Target, a DUF4259 domain-containing protein from Bremerella: MGSWGFGNFQNDAALDYVEGIADQVRSQLVHPDEIEDLLMLMAQVDMLRVLVEHCNARPPEEAELIALRDACLEIFDEEKEEFYSTPEDAAERRDIIAKTFCRFLKVRKDWD

Starting nanobody, numbered sequentially along the chain: EVQLVESGGGLVQAGGSLRLSCAASGSDLDPRLMGWYRQAPGKQRVVVASITSGGYPLYSNSVKGRFTISRDNAKNTVYLQMNSLKPEDTAVYYCWLVDEDDDSYWGQGTQVTVSS

Here is the predicted structure of the unmutated complex.
């Protein structure tokens, strides 16, 4: 069990713990069937990004993130009018979804 | 160049099972991701399941626990074992992959019909 610094994530025990949490979140991810699925899914995706960016967890494969992003945006665009009362609210939420994946893909690229 | 050959679709009674197969062929093909979409009548096409080259699966809520995706990397073949089928699973199922260059390829689709 090794350490390479004094930071809270600069040792093998902390990384093993973080990977366990990340694995649990990954196991709960789903491909969305309907817009309501995005409520929990986007929180899970952003939590994984935090674990990767700030806690040194291993990210998902790039192709997996791209496929998930595309599935989320397709479901959102198809069903947004049934879920959001104004186009302005839908546009704001869409922007947050897109930016969340954009940030995660950048974090993934830096991790390589 | 890249060809996707699907098999295993058909008509089945509710509660039954089907196994879909899709063999991918092509020069230097090394798919990063393989999976299945479906399109039910009057609905948009959605991802049902995907599996990374390392074998990590991801499912939609509607099929999780009933469908199992697997792949044989040596044969570039992906499988979808569909158990406890429901009329709601009636759709055209499309094989899909993403190669190492991030190019996507789709099969022509195979009909699955689940009667009540």
């Amino acid at each position: 069990m090794g350490s390479w610094g004094f930071g809270n994530f600069q040792n093998d025990a902390a990384l093993d713990y973080v990977e366990g949490i990340a694995d649990q979140v990954r196991s709960q991810l789903v491909h969305p069937d309907e817009i309501e699925d995005l409520l929990m899914l986007m929180a899970q995706v952003d939590m994984l990004r935090v674990l990767v960016e700030h806690c040194n967890a291993r990210p998902p494969e790039e192709a997996e993130l791209i496929a998930l992003r595309d599935a989320c945006l397709e479901i959102f665009d198809e069903e947004k009018e049934e879920f959001y009362s104004t186009p302005e609210d839908a546009a704001e939420r869409r922007d947050i979804i897109a930016k969340t994946f954009c940030r995660f893909l950048k974090v993934r690229k830096d991790w390589d | 160049e890249v060809q996707l050959v699907e098999s295993g679709g058909g008509l089945v009674q509710a509660g039954g099972s089907l196994r879909l197969s899709c063999a991918a062929s092509g020069s230097d093909l090394d798919p990063r991701l393989m999976g299945w979409y479906r399109q039910a009548p009057g609905k948009q096409r959605v991802v049902v399941a995907s599996i990374t080259s390392g074998g990590y699966p991801l499912y939609s809520n509607s099929v999780k626990g009933r469908f199992t995706i697997s792949r044989d990397n040596a044969k570039n073949t992906v499988y979808l074992q569909m158990n406890s089928l429901k009329p709601e699973d009636t759709a055209v199922y499309y094989c899909w992959l993403v190669d190492e260059d991030d190019d996507s390829y789709w099969g022509q689709g195979t009909q699955v019909t689940v009667s009540s």

All structures and effects described here were computed by structure prediction, and none was measured.

## Candidate 1

The swaps p.Leu33Tyr/p.Tyr56Gln/p.Tyr59Gln reduced predicted binding relative to the starting design, which remained the template (the best design so far). In the template, CDR1 residue Leu33 rested against target Ala63. In CDR2, Tyr56 hydrogen-bonded to the backbone of target Arg26 and Ser27, and Tyr59 made a backbone-to-backbone hydrogen bond with target His31. The candidate could not be placed reliably on the target, so its contacts were unknown.

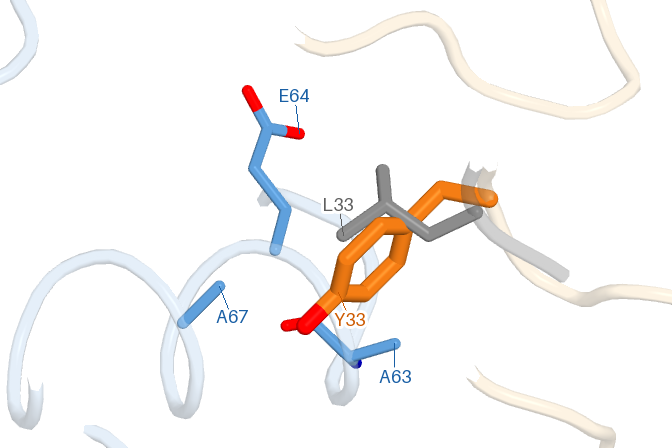
The p.Leu33Tyr swap, laid onto the template's pose near target Ala63, Glu64 and Ala67, with the old side chain gray, the new one orange and target residues blue. Throughout, dashed lines are the polar contacts of just the one model drawn; the text follows the consensus of the predictions, so the two can differ.

## Candidate 2

With p.Ser50Arg/p.Leu58Lys/p.Tyr59Arg, the nanobody was predicted to bind far more weakly. These CDR2 positions had all engaged one target loop: Ser50 hydrogen-bonded to its His31, and Leu58 lay against its Leu29, Val30 and His31. No dependable pose emerged. Long, positive side chains may have suited this partly hydrophobic loop poorly, even on an acidic target.

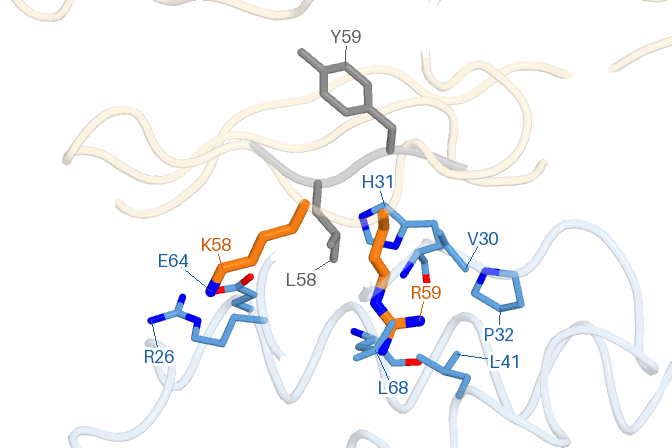
The p.Leu58Lys/p.Tyr59Arg swaps, laid onto the template's pose near target Val30, His31, Glu64 and Leu68.

## Candidate 3

Predicted binding fell sharply with p.Arg32Glu/p.Leu58Ser/p.Tyr59Ser/p.Trp96Phe. Arg32 in CDR1 had formed a salt bridge with target Glu62, which a glutamate would be expected to repel. The other swaps shrank side chains, including CDR3 residue Trp96, which had covered target Ala67. The binding mode became uncertain, and charge reversal could not be separated from lost bulk.

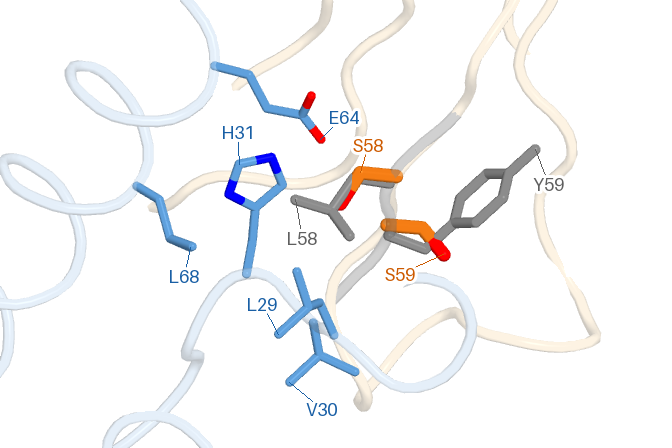
The p.Leu58Ser/p.Tyr59Ser swaps, laid onto the template's pose near target Leu29, Val30 and His31.

## Candidate 4

The combination p.Leu33Asn/p.Tyr56Asp/p.Tyr59Leu was predicted to impair binding greatly. It put a polar amide where Leu33 had met the methyl group of target Ala63, and a short acid where Tyr56 had leaned on target Arg26. Either could have cost nonpolar contact, but there was no trustworthy complex in which to check.

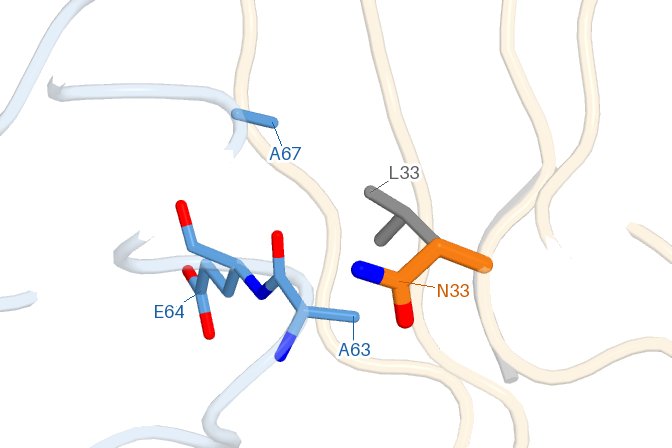
The p.Leu33Asn swap, laid onto the template's pose near target Ala63, Glu64 and Ala67.

## Candidate 5

Predicted binding was improved by p.Tyr59Phe/p.Val98Tyr, and this candidate became the template. Val98 in CDR3 had only grazed target Ala63. The larger Tyr98 lay against Ile66 and Ala67 of the target helix and hydrogen-bonded to its Asp70, a good use of a nonpolar ring with a polar tip. Phe59 kept the backbone bond to target His31, while binder Arg32 lost its salt bridge to target Glu62 and its contact with Ala63. The new contacts pointed to Tyr98 as the likelier contributor, though neither swap was tested alone.

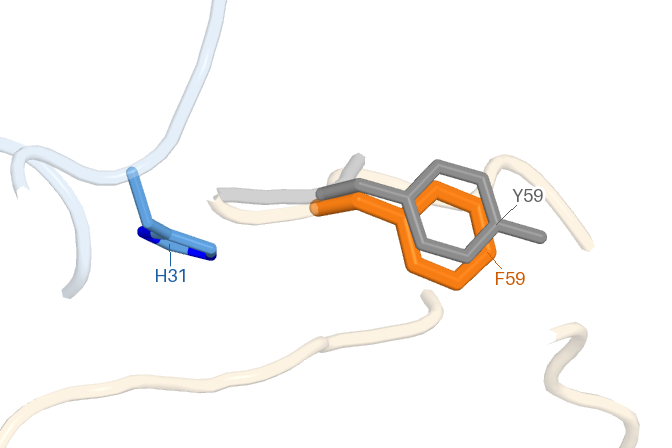
The p.Tyr59Phe swap beside target His31.

## Candidate 6

Adding p.Asp28Gly/p.Tyr56His/p.Pro57Ala was predicted to tighten binding, and all three swaps were carried forward. Tyr56 had touched target Arg26 and Glu64 and bonded to the Arg26 backbone. His56 instead hydrogen-bonded to Glu64, a natural partner for an imidazole donor. Nearby, binder Leu58 gained contact with target Glu64 and gave up Val30. Positions 28 in CDR1 and 57 in CDR2 had no stable target contact before or after, so any effect of theirs was probably indirect, perhaps through loop shape.

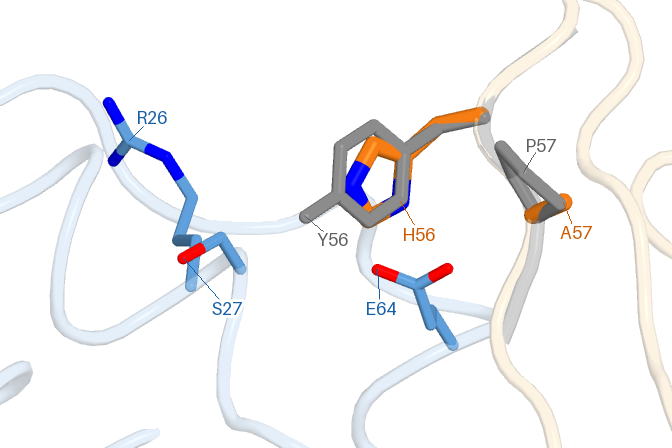
The p.Tyr56His/p.Pro57Ala swaps with target Arg26, Ser27 and Glu64.

## Candidate 7

The pair p.Arg32Tyr/p.Ser50Val greatly reduced predicted binding. In the current template, Arg32 was again touching target Ala63, and Ser50 both touched and hydrogen-bonded to target His31. Valine has no hydroxyl to make that bond, and tyrosine removed a positive charge near the target's glutamates. Both explanations stayed tentative, since the candidate found no convincing position.

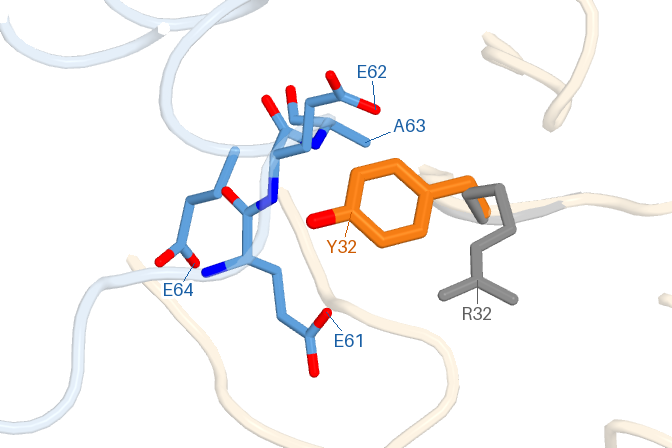
The p.Arg32Tyr swap, laid onto the template's pose near target Glu61, Glu62, Ala63 and Glu64.

## Candidate 8

The nanobody carrying p.Asp30Ile/p.Asp103Glu was predicted to bind much more weakly. Neither position, in CDR1 and CDR3 respectively, touched the target consistently before or after. Elsewhere, binder Leu58 traded target Glu64 for Val30, and the backbone of framework Asn61 gained a hydrogen bond to target Asp33. These small shifts did not explain so large a loss.

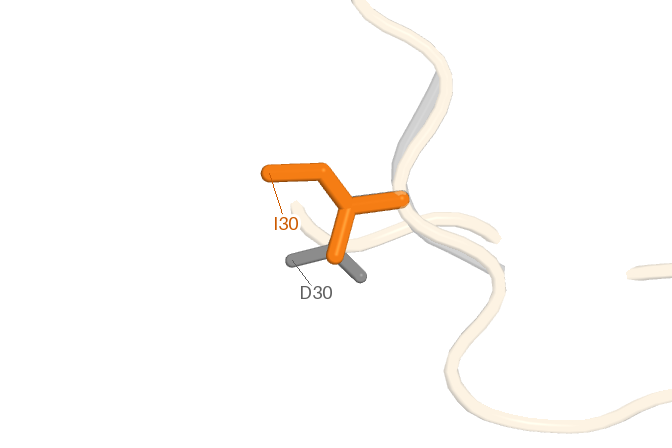
The p.Asp30Ile swap, with no target residue close enough to be drawn.

## Candidate 9

A large drop in predicted binding followed p.Thr52Lys/p.Tyr98Arg. Thr52 in CDR2 had nestled against target Glu61 and Glu64, and Tyr98 had reached target Ile66, Ala67 and Asp70. Positive charges might seem to suit these acidic neighbors, yet no reliable pose was found. A compact side chain at 52 and a flat ring at 98 may have mattered more than opposite charge.

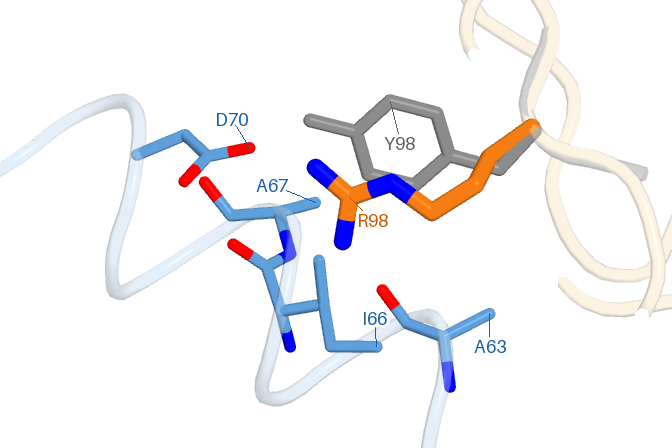
The p.Tyr98Arg swap, laid onto the template's pose near target Ile66, Ala67 and Asp70.

## Candidate 10

Introducing p.Leu58Tyr/p.Phe59Asn/p.Tyr98His was predicted to weaken binding substantially. Leu58 had sat among target Leu29, His31, Glu64 and Leu68, where tyrosine may have been too bulky. The shorter His98 might not have reached target Asp70, and Asn59 removed the ring from the residue bonded to target His31. The complex was too uncertain to test these ideas.

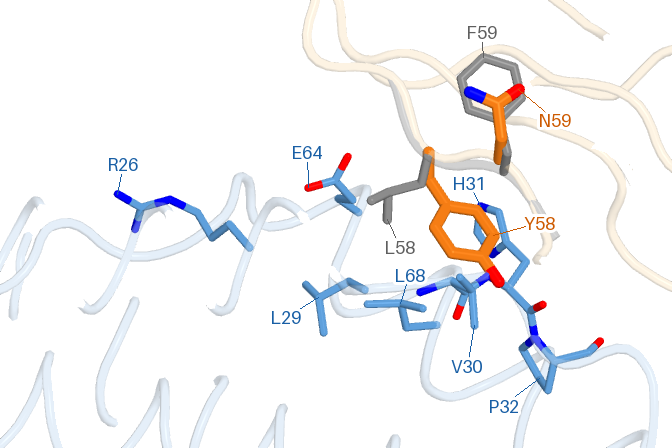
The p.Leu58Tyr/p.Phe59Asn swaps, laid onto the template's pose near target Leu29, His31, Glu64 and Leu68.

## Candidate 11

Predicted binding was much reduced by p.Arg32Ile/p.Leu58Asp/p.Asp102Leu. Replacing Asp102 in CDR3 removed a negative charge that had lain close to target Glu62. However, Asp58 brought a new one to a site bordered by target leucines and Glu64, and Ile32 replaced the arginine beside target Ala63. The nanobody had no well-defined placement, and an acid at 58 was a plausible cause.

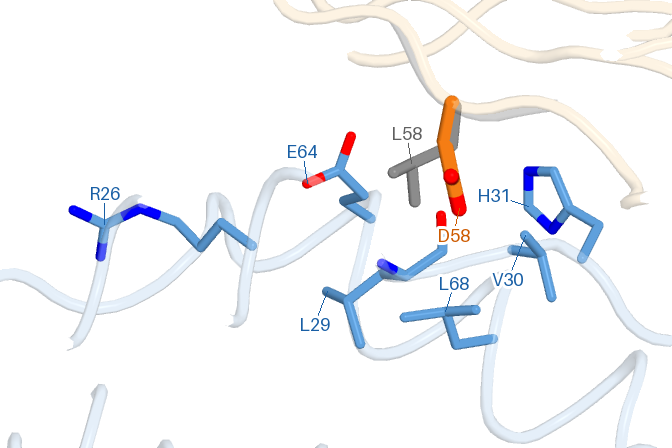
The p.Leu58Asp swap, laid onto the template's pose near target Leu29, His31, Glu64 and Leu68.

## Candidate 12

The set p.Leu33Val/p.Ser53Arg/p.Phe59Tyr/p.Asp101Asn was predicted to bind more weakly than the template. Leu33 had touched target Ala63 and Glu64, whereas Val33 touched Ala63 and Ala67. Tyr59 preserved the backbone bond to target His31, and positions 53 in CDR2 and 101 in CDR3 remained without lasting contacts.

Elsewhere in the binder, Val47 gained target Ala71, Asp102 was no longer near target Glu62, and Trp96 lost target Ala67. The loss of that tryptophan contact may have outweighed the gains.

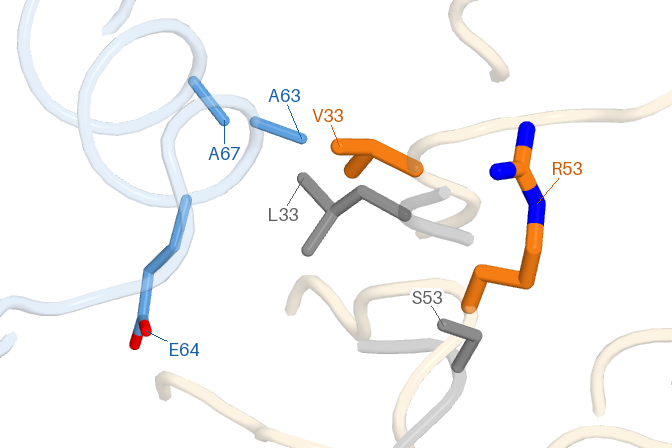
The p.Leu33Val/p.Ser53Arg swaps with target Ala63, Glu64 and Ala67.

## Candidate 13

With p.Leu33Phe/p.Asp102Lys, predicted binding was strongly impaired. Lys102 could in principle have turned repulsion from target Glu62 into attraction, but no credible pose resulted. Leu33 had fitted against target Ala63 and Glu64, and that stretch of helix may have left little room for a rigid ring.

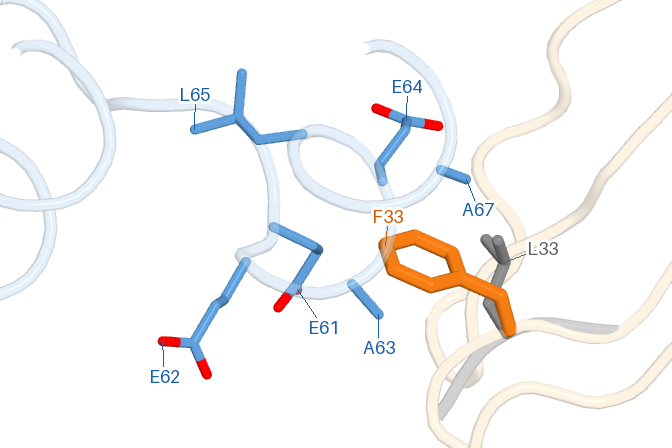
The p.Leu33Phe swap, laid onto the template's pose near target Glu62, Ala63, Glu64 and Ala67.

## Candidate 14

The swaps p.Leu33Phe/p.Phe59Tyr/p.Asp102Gly lowered predicted binding by a wide margin. The pose was again unresolved. Tyr59 had supported the backbone bond to target His31 in earlier designs, making it the least likely cause. As in candidate 13, a ring facing target Ala63 came together with the loss of binder Asp102, so their effects could not be told apart.

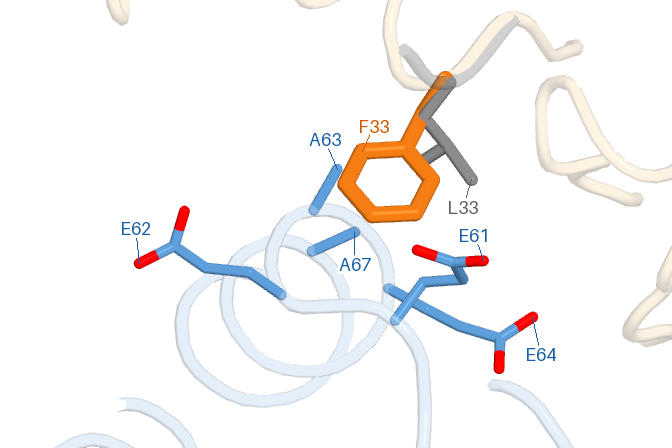
The p.Leu33Phe swap, laid onto the template's pose near target Glu61, Ala63, Glu64 and Ala67.

## Candidate 15

Much weaker binding was predicted for p.Leu33Ile/p.His56Tyr/p.Phe59Leu/p.Asp102Ala. Isoleucine was a conservative change opposite target Ala63. The other swaps removed the histidine bonded to target Glu64, the aromatic ring at 59 and the acid near target Glu62. No reliable complex showed which mattered, but once again removing an apparently repulsive charge had not rescued a candidate.

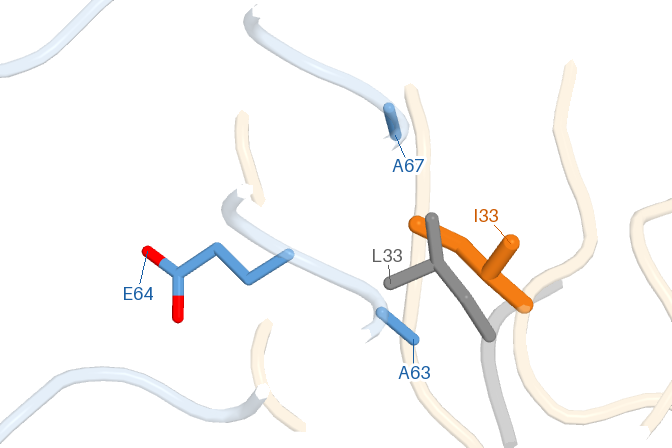
The p.Leu33Ile swap with target Ala63, Glu64 and Ala67.

## Candidate 16

Combining p.Ser50Thr/p.Thr52Met/p.Leu58Gly/p.Trp96Phe severely reduced predicted binding. Gly58 deleted the side chain that had spanned the target's loop and helix, and Phe96 offered a smaller ring to target Ala67. Thr50 kept a hydroxyl but added bulk by target His31, as Met52 did by Glu61 and Glu64. The placement was uncertain, and lost hydrophobic contact and crowding were both plausible.

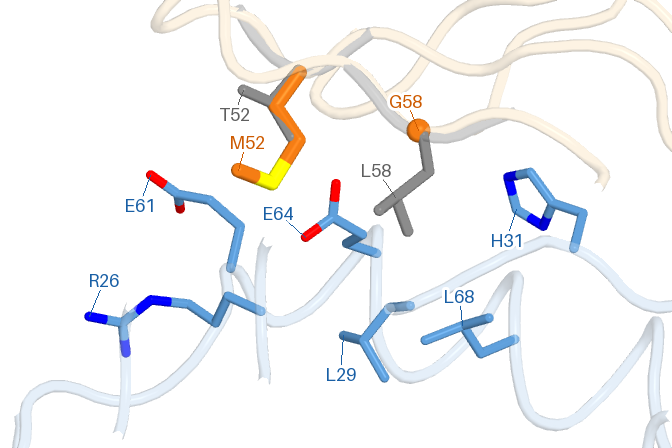
The p.Leu58Gly/p.Thr52Met swaps, laid onto the template's pose near target Leu29, His31, Glu61 and Glu64.

## Candidate 17

The nanobody with p.Phe59Trp/p.Trp96Val was predicted to bind far less tightly. Phe59 had bonded to target His31 through its backbone, which tryptophan could in principle also do, whereas valine would replace little of Trp96's surface against target Ala67. Without a settled pose, this was only a hint that position 96 needed its bulk.

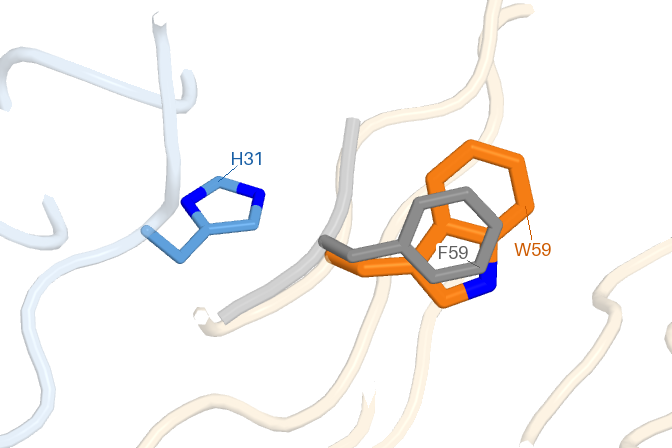
The p.Phe59Trp swap beside target His31.

## Candidate 18

Predicted binding was improved with p.Leu33Ile/p.Ser53Glu/p.Asp101Asn/p.Asp103Glu, which became the template. Ile33 retained Leu33's contact with target Ala63 but not with Glu64. Ser53 had made no regular contact, and Glu53 only brushed target Glu61. Positions 101 and 103 still did not engage the target, while binder Leu58 lost target Leu68 and binder Asn61 lost target Val30.

The contacts did not explain the gain. Ile33, Asn101 and Glu103 had each appeared in a candidate with reduced predicted binding, a reminder that a group's outcome need not apply to each of its swaps.

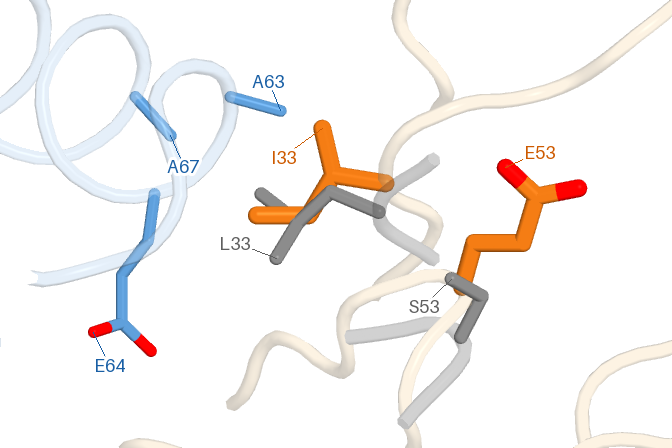
The p.Leu33Ile/p.Ser53Glu swaps with target Ala63, Glu64 and Ala67.

## The best design

Candidate 18 was the best overall, combining its own swaps with those of candidates 5 and 6. It was predicted to bind far more tightly than the starting design, with moderate confidence in the modelled interface.

Its sequence: EVQLVESGGGLVQAGGSLRLSCAASGSGLDPRIMGWYRQAPGKQRVVVASITEGGHALFSNSVKGRFTISRDNAKNTVYLQMNSLKPEDTAVYYCWLYDENDESYWGQGTQVTVSS

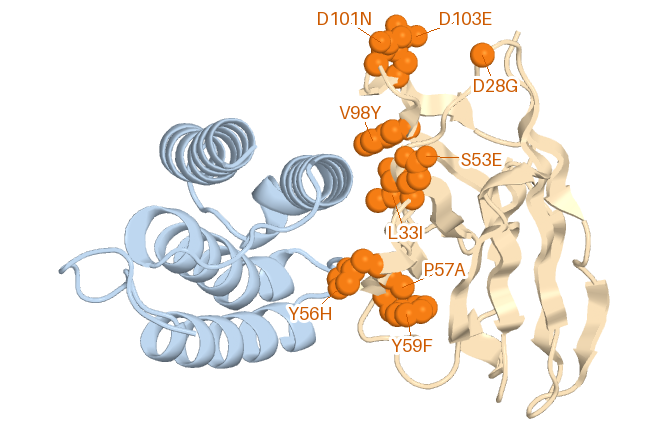
The whole final complex, with the target pale blue, the binder pale orange and side chains that differ from the start shown as orange spheres.

## What the predictions favored

The predictions favored a binder that gripped both the target's loop around His31 and its helix from Ala63 to Glu78. Every candidate carried several swaps, so the preferences at individual positions were inferences.

At the loop, the favored binder had a small hydroxyl-bearing Ser50 to bond with target His31, and an aliphatic Leu58 against target Leu29, His31 and Glu64. Position 59 bonded through its backbone, though only phenylalanine or tyrosine appeared there in well-defined complexes. In the framework, Val47 touched target His31, Ser62 hydrogen-bonded to target Asp33, and Lys64 to the backbone of target Ser27.

Along the helix, the target's nonpolar residues were best matched by a medium aliphatic side chain at binder position 33 over Ala63, and by large rings at 96 and 98 over Ala67 and Ile66. Its acids were met by hydrogen-bond donors: binder Thr52 for Glu61, His56 for Glu64, Tyr98 for Asp70 and framework Tyr37 for Glu74.

The predictions argued against replacing binder Ser50, Thr52, Leu58, Trp96 or Tyr98, and against aromatic or polar residues at 33. Every candidate that replaced binder Arg32 or Asp102 also fared much worse, although neither had a listed contact in the final interface. Despite the target's acidity, no candidate that added lysine or arginine improved predicted binding, and close fit with well-placed hydrogen bonds appeared the better guide.